Substitutions in a nanobody designed against an RCK N-terminal domain-containing protein

The target was an RCK N-terminal domain-containing protein from the Terrabacteria group: MRNLTIILGCGRLGSSIANYSSQMGENVVVVDPNKASFEKLNDAFSGITIASDTTDIDELRDAGLDSAKEAVITTGDDNVNLFLAYVCCKIFEILYIYVRFDDPDKGLLIQGLPIKAIYPFQLSLDRFSLLRAGVEK

The starting nanobody, numbered sequentially along its chain, was: QVQLVESGGGLVQPGGSLRLSCAASRSISNAIFVGWYRQAPGKERESVASHIIGSRPDYADSVKGRFTISRDNAKNTVYLQMNSLKPEDTAVYYCTTFDYKSLDLSWGQGTQVTVSS

Modelled complex:
Amino acid sequence: MRNLTIILGCGRLGSSIANYSSQMGENVVVVDPNKASFEKLNDAFSGITIASDTTDIDELRDAGLDSAKEAVITTGDDNVNLFLAYVCCKIFEILYIYVRFDDPDKGLLIQGLPIKAIYPFQLSLDRFSLLRAGVEK
Amino acid sequence: QVQLVESGGGLVQPGGSLRLSCAASRSISNAIFVGWYRQAPGKERESVASHIIGSRPDYADSVKGRFTISRDNAKNTVYLQMNSLKPEDTAVYYCTTFDYKSLDLSWGQGTQVTVSS
């Protein structure tokens, strides 16, 4: 098991995590089917980018998923992300799995599995509620 | 579009058994994930049993040793065998499947299980 973080999906959240992880000195591979997505990576990003289908298991293996310590799943499609979470967990047995779900009800489908979900829209809604109520500026 | 229909619920005494069935409108051979969930009145829906192809089934701690998930691909059906039923098992039970080819997530409409003391 290498100390490798693989990021599946290079949208706004995925690229932000990639930039952060690279800045922290981690070995990062970022996979996205759209080469233009890699423009979101900053000048200091030192990892590897791979333009590849994030649903193709053989391409994911070639990208290093079979030896990665950590997988961060951040495509824009909750059902793609659910599929990838299962693959990372049961096929590649990745130690640390983080998955984005826009619909927090998708968390039900990973209950009891060693997979941690991130709910970006719920977090944003929680922040809006605090600001609206005057609890925080 | 895949439809799931649960059946086999009903009223049962504590200590009794029920077998829930979840009939799928098409083949479940590509269902990477099958699961049973339940929702008691006033509570959040929770996982009861699930199975990902190639692995052991996963169970909630509250049902381990009493419930068994299984599937019969020839009948396009997922089962939940429920033994040693307790009043705390009273809930609406829902079936779900996730197909790895179509990436379709499907839920059933639910079947009521009532364990009367």
């Amino acid at each position: 098991m290498r100390n490798l973080t693989i990021i599946l999906g290079c949208g706004r959240l995925g690229s932000s995590i990639a930039n952060y992880s690279s800045q922290m000195g981690e070995n990062v591979v970022v996979v996205d089917p759209n080469k233009a997505s890699f423009e979101k990576l900053n000048d200091a990003f030192s990892g590897i980018t791979i333009a590849s289908d994030t649903t193709d298991i053989d391409e994911l293996r070639d990208a290093g998923l079979d030896s990665a310590k950590e997988a961060v799943i951040t495509t824009g499609d909750d059902n793609v992300n659910l599929f990838l979470a299962y693959v990372c967990c049961k096929i590649f047995e990745i130690l640390y799995i983080y998955v984005r779900f826009d619909d927090p009800d998708k968390g039900l489908l990973i209950q009891g599995l060693p997979i941690k979900a991130i709910y970006p829209f719920q977090l944003s809604l929680d922040r809006f509620s605090l600001l609206r109520a005057g609890v925080e500026k | 579009q895949v439809q799931l229909v649960e059946s086999g619920g009903g009223l049962v005494q504590p200590g009794g058994s029920l077998r829930l069935s979840c009939a799928a409108s098409r083949s479940i051979s590509n269902a990477i994930f099958v699961g049973w969930y339940r929702q008691a009145p006033g509570k959040e829906r929770e996982s009861v049993a699930s199975h990902i192809i190639g692995s052991r089934p996963d169970y909630a701690d509250s049902v381990k040793g009493r419930f068994t998930i299984s599937r019969d691909n020839a009948k396009n059906t997922v089962y939940l065998q429920m033994n040693s039923l307790k009043p705390e098992d009273t809930a609406v039970y829902y079936c779900t499947t996730f197909d790895y080819k179509s990436l379709d997530l499907s839920w059933g409409q639910g079947t009521q299980v009532t364990v009367s003391s």

All structures and effects on binding were computed, and none was tested by experiment.

Step 1. The binder received Ser55Gln in CDR2 and Phe98Ala in CDR3. Ser55 had rested on target Lys90, and Phe98 against target Asn79, Leu82, Phe83 and Tyr86. Under these substitutions, predicted binding was far worse, and the starting design remained the parent sequence. No reliable complex emerged. Removing a large ring from a mostly hydrophobic helical surface was a plausible cause, although the two changes were not separated.

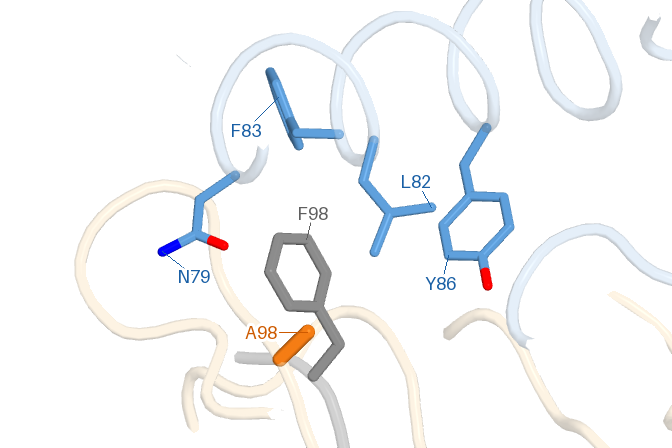
Binder Phe98Ala, with the old side chain gray, the new one orange, and target Asn79, Leu82, Phe83 and Tyr86 blue. The close-ups each come from a single predicted structure, whose polar contacts are dashed; the text goes by what most predictions agree on, which may be fewer bonds.

Step 2. Phe98Leu was combined with Leu105Thr, also in CDR3, where Leu105 had contacted target Lys106 and Leu109. Against the parent sequence, the pair likely lost on binding and was dropped. Leu98 kept the ring's partners except target Asn79, while Thr105 left target Leu109 and only grazed the surface. Reduced hydrophobic bulk may have outweighed contacts gained elsewhere.

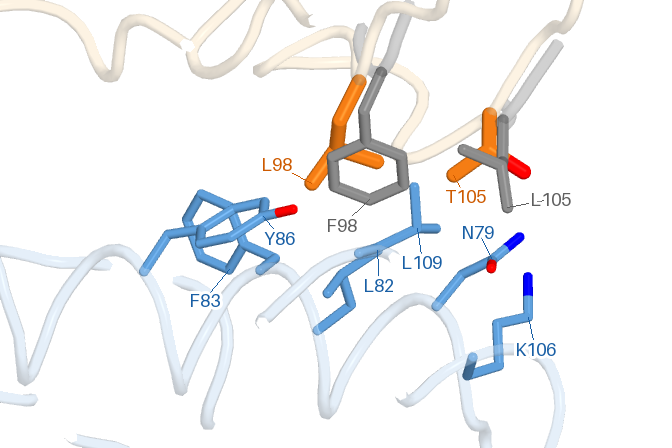
Binder Phe98Leu and Leu105Thr with target Asn79, Leu82, Phe83, Tyr86, Lys106 and Leu109.

Step 3. Phe98Ser alone replaced the binder ring lying against target Asn79, Leu82, Phe83 and Tyr86. Once it was made, the binder was predicted to grip far more loosely than the parent sequence, which was retained. The variant could not be placed with confidence, suggesting that a small polar residue, with no compensating change, left this patch uncovered.

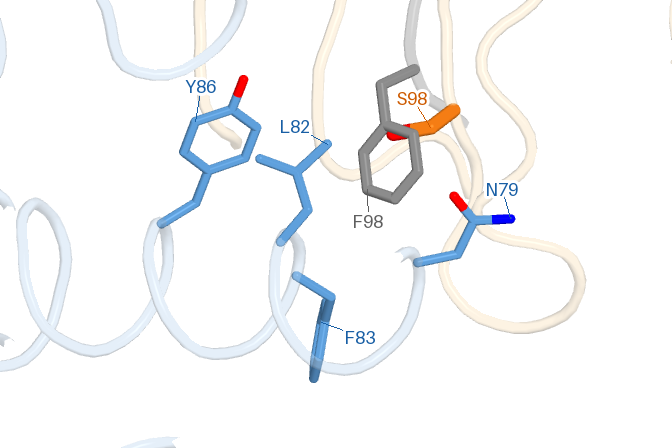
Binder Phe98Ser with target Asn79, Leu82, Phe83 and Tyr86.

Step 4. Ile52Val in CDR2 was paired with Tyr100Arg in CDR3. Ile52 had touched target Tyr86 and Lys90, and Tyr100 target Phe83. The variant was predicted to bind better and became the parent sequence. Both new residues kept those partners. Binder Asp58 gained a salt bridge to target Lys90 and contact with target Leu113, while binder Ile32 moved from target Tyr86 to Phe83. Binder Phe33 lost target Leu109, and framework Tyr37 lost its hydrogen bond to the target Leu108 backbone. The new charge pair may have explained the gain, but neither substitution could be credited alone.

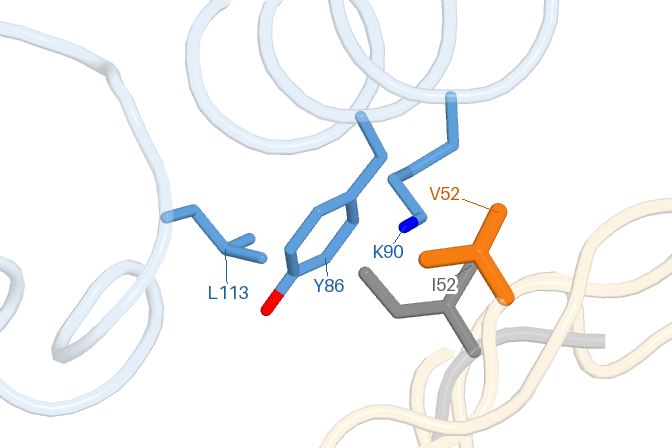
Binder Ile52Val with target Tyr86, Lys90 and Leu113.

Step 5. Arg56Glu reversed the charge of a CDR2 residue that had only brushed target Lys90. In this mutant, predicted binding was roughly preserved, and the parent sequence stood. Glu56 remained just as peripheral, probably too loosely engaged to profit from the lysine's positive charge.

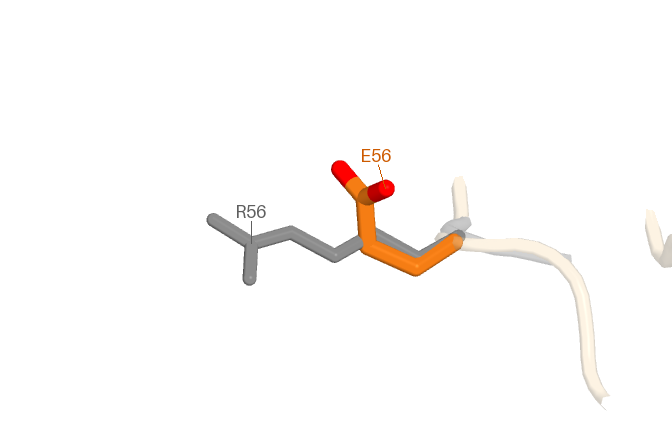
Binder Arg56Glu, with no target residue near enough to draw.

Step 6. Leu105Phe enlarged a CDR3 residue resting on target Leu109. Under this substitution, modelled binding was essentially unaffected, and it was not adopted. Phe105 also reached target Lys106 and the binder's Tyr37 hydrogen bond returned, but binder Leu103 lost target Val80. These changes may have cancelled out.

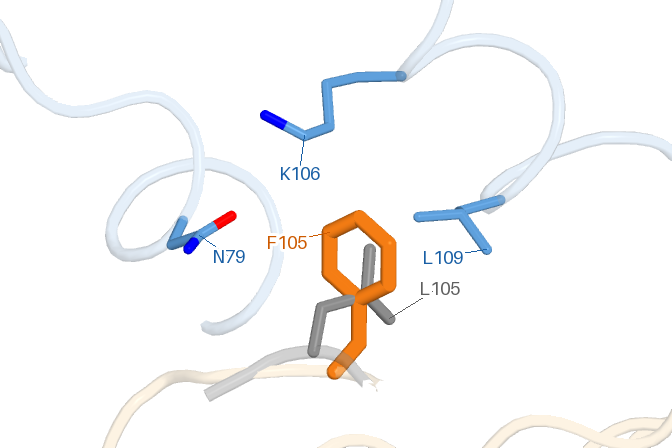
Binder Leu105Phe with target Asn79, Lys106 and Leu109.

Step 7. Phe98Ser was combined with Leu105Tyr. Binder Phe98 had covered target Asn79, Leu82, Phe83 and Tyr86, and Leu105 had touched target Leu109. Against the parent sequence, the pair likely tied on binding and was not kept. Ser98 made no persistent contact, but Tyr105 spanned target Asn79, Leu82, Tyr86 and Leu109. Its ring apparently filled much of the vacated space, which could explain the contrast with step 3, although the parent sequence also differed.

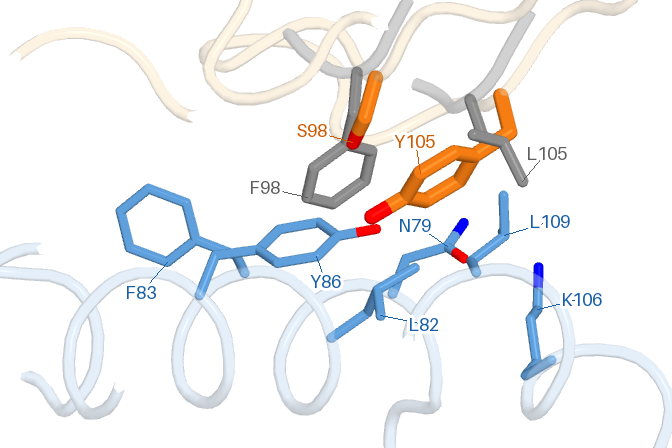
Binder Leu105Tyr and Phe98Ser with target Asn79, Leu82, Phe83, Tyr86, Lys106 and Leu109.

Step 8. Ile32Leu altered a CDR1 residue lying against target Phe83. Once it was made, the binder was expected to grip more tightly, and this variant became the parent sequence. Leu32 contacted both Phe83 and Tyr86 of the target. Binder Arg56 gained a backbone hydrogen bond to target Lys90, and binder Leu103 settled against target Asn79, while binder Arg100 largely withdrew from target Phe83. Moving the side-chain branch outward probably improved the fit against the two aromatic rings.

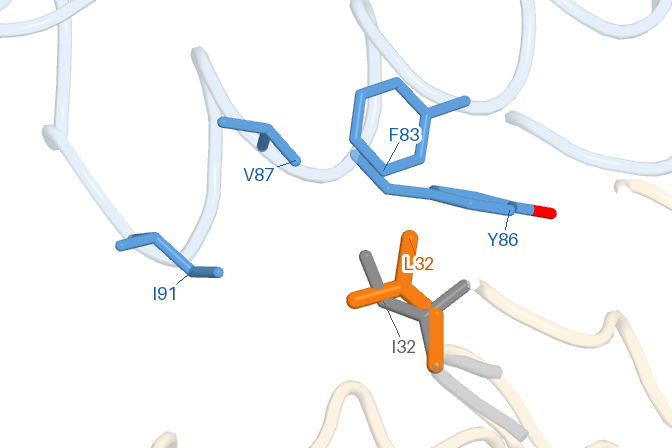
Binder Ile32Leu with target Phe83, Tyr86, Val87 and Ile91.

Step 9. Asp58Tyr in CDR2 accompanied Phe98Val. Binder Asp58 had paired with target Lys90 and touched target Leu113, while Phe98 still covered the patch around target Phe83. The variant was predicted to bind far worse and was discarded. No dependable binding mode was found. Losing the charge pair and the ring together was a likely cause, with the share of each unresolved.

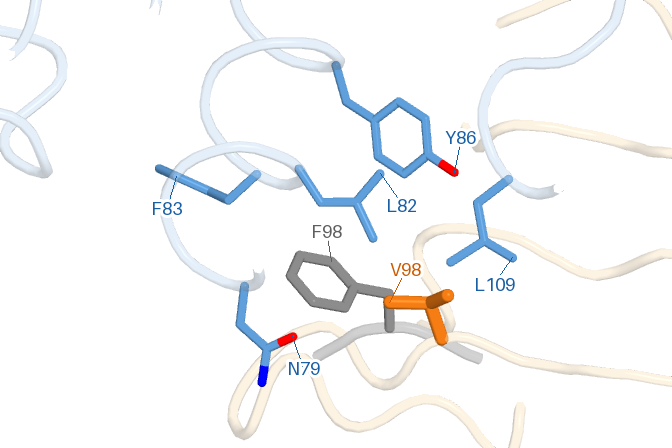
Binder Phe98Val with target Asn79, Leu82, Phe83, Tyr86 and Leu109.

Step 10. Leu32Tyr replaced the binder leucine contacting target Phe83 and Tyr86. In this mutant, computed binding was greatly diminished, so leucine was retained. Tyr32 touched target Phe83 and Val87 but not Tyr86, which binder Phe98 also lost. The binder's Arg56 hydrogen bond and its Asp58 contact with target Leu113 disappeared. The larger, rigid ring seemed to have disturbed the seating of neighbouring loops.

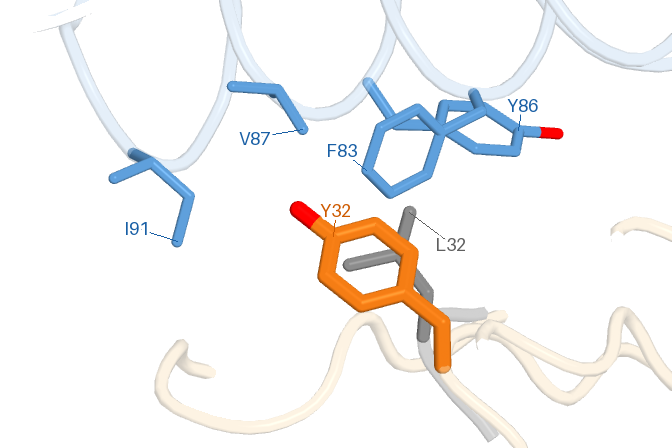
Binder Leu32Tyr with target Phe83, Tyr86, Val87 and Ile91.

Step 11. Asp58Tyr was paired with Arg100Trp. Binder Asp58 had engaged target Lys90 and Leu113, whereas Arg100 had only skimmed target Phe83. Under these substitutions, predicted binding was worse, and neither was kept. Tyr58 lay against target Gln111 and Gly112, and Trp100 against target Phe83. Despite some gains elsewhere, binder Leu32 lost target Phe83, and binder Ser47 and Arg56 lost their backbone hydrogen bonds. Either the missing salt bridge or crowding by tryptophan could have contributed.

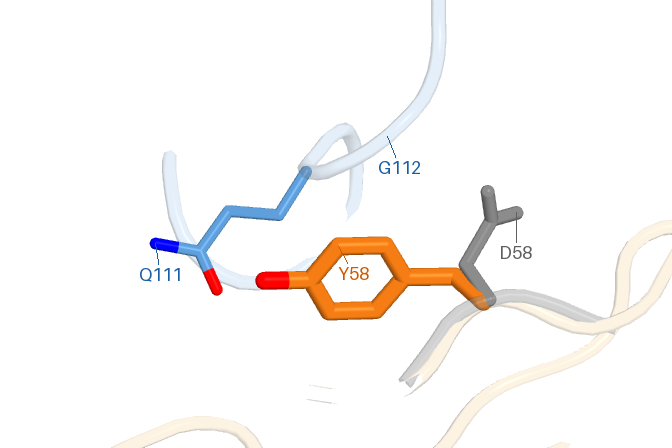
Binder Asp58Tyr with target Gln111 and Gly112, the old binder superimposed on the new pose.

Step 12. Phe33Met in CDR1 was combined with Phe98Gln. Both binder rings had touched target Tyr86, and Phe98 also target Asn79, Leu82 and Phe83. Against the parent sequence, the pair likely tied on binding and was not adopted. Met33 kept target Tyr86, while Gln98 lay against target Leu82 and Phe83 and hydrogen-bonded to the target Asn79 backbone. A polar residue long enough to make both kinds of contact could apparently replace the ring in this setting.

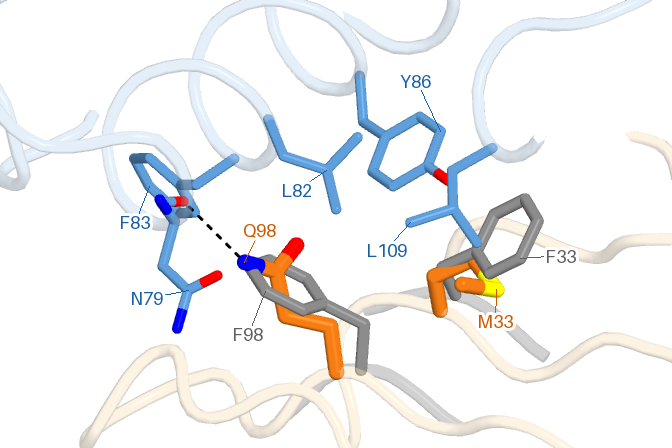
Binder Phe98Gln and Phe33Met with target Asn79, Leu82, Phe83, Tyr86 and Leu109.

Step 13. Ile53Ser changed a CDR2 residue in marginal contact with target Ile91. Once it was made, the binder was predicted to grip about as tightly as the parent sequence, which was retained. Ser53 had no lasting target contact, and nearby interactions were both gained and lost. The isoleucine had probably contributed little.

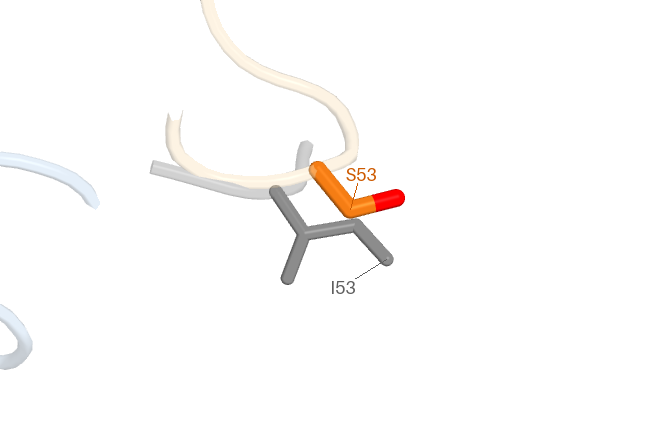
Binder Ile53Ser, with no target residue near enough to draw.

Step 14. Leu32Val was paired with Leu103Phe in CDR3. Binder Leu32 had contacted target Phe83 and Tyr86. Leu103 had touched target Asn79, Val80 and Phe83, its backbone hydrogen-bonding to that asparagine. The variant was predicted to bind far worse and was dropped. Phe103 kept the hydrogen bond and the hydrophobic partners and added target Thr55, whereas Val32 scarcely reached target Phe83. The contacts pointed to the shorter valine, although its effect was not isolated.

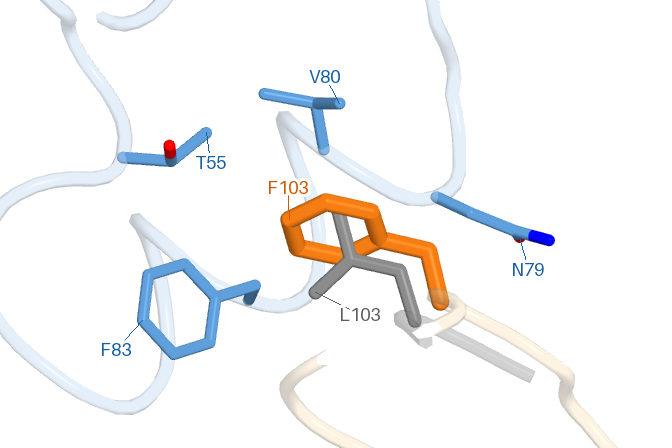
Binder Leu103Phe with target Thr55, Asn79, Val80 and Phe83.

Step 15. Ser55Gln was combined with Thr96Asp in CDR3. Binder Ser55 had rested on target Lys90, and Thr96 had just reached target Leu109. In this mutant, predicted binding was greatly diminished, and the parent sequence stood. No reliable complex was available to explain the result. A charge beside hydrophobic target Leu109 may have been costly, as may the longer Gln55, also present in step 1.

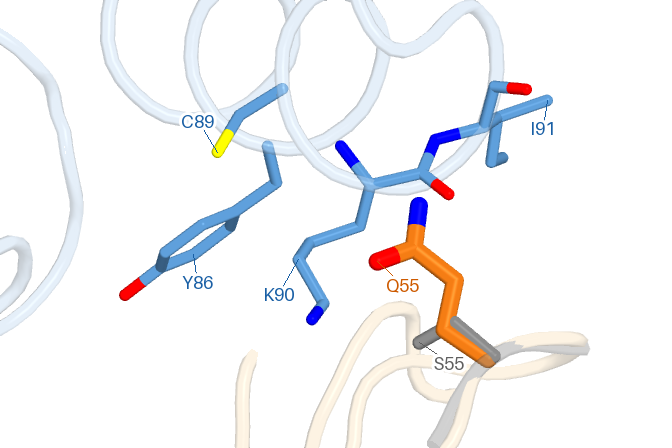
Binder Ser55Gln with target Tyr86, Cys89, Lys90 and Ile91, the variant superimposed on the earlier design's pose.

The best design was that of step 8, carrying Ile32Leu, Ile52Val and Tyr100Arg. It had a confidently modelled interface and was predicted to bind better than the starting design. Its sequence was: QVQLVESGGGLVQPGGSLRLSCAASRSISNALFVGWYRQAPGKERESVASHVIGSRPDYADSVKGRFTISRDNAKNTVYLQMNSLKPEDTAVYYCTTFDRKSLDLSWGQGTQVTVSS

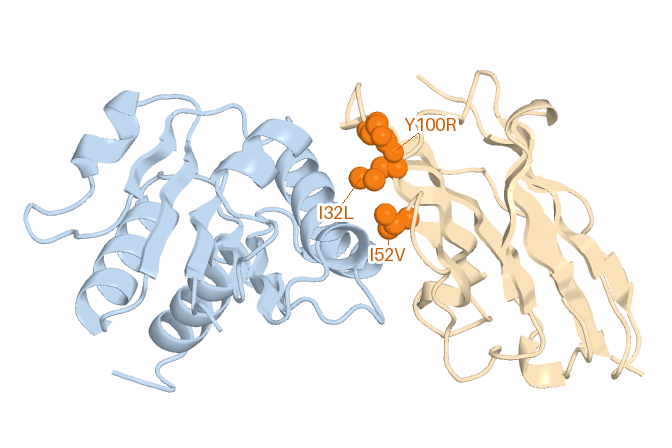
The final complex, with the target pale blue, the binder pale orange and side chains differing from the start as orange spheres.

Overall, the predictions favoured close coverage of the target's helical patch at Asn79, Leu82, Phe83 and Tyr86. Binder position 32 did best with leucine, ahead of isoleucine and well ahead of tyrosine. Binder Phe98 covered the patch, supported by Phe33 and Leu103, although Gln98 with Met33, or Ser98 with Tyr105, served about equally. At target Lys90, the favoured designs presented Val52, a small Ser55 and an acidic Asp58. Binder Leu105 and framework Tyr37, Arg45 and Trp107 covered target Leu108 and Leu109, while the binder's Ser47 backbone bonded to target Gln111. Binder positions 53 and 56 tolerated the changes tried, and position 105 accepted an aromatic ring. The predictions disfavoured shrinking binder residue 98 without replacing its contacts. On evidence from paired substitutions only, they also argued against Val32, Gln55, Tyr58, Asp96 and Thr105 in the binder.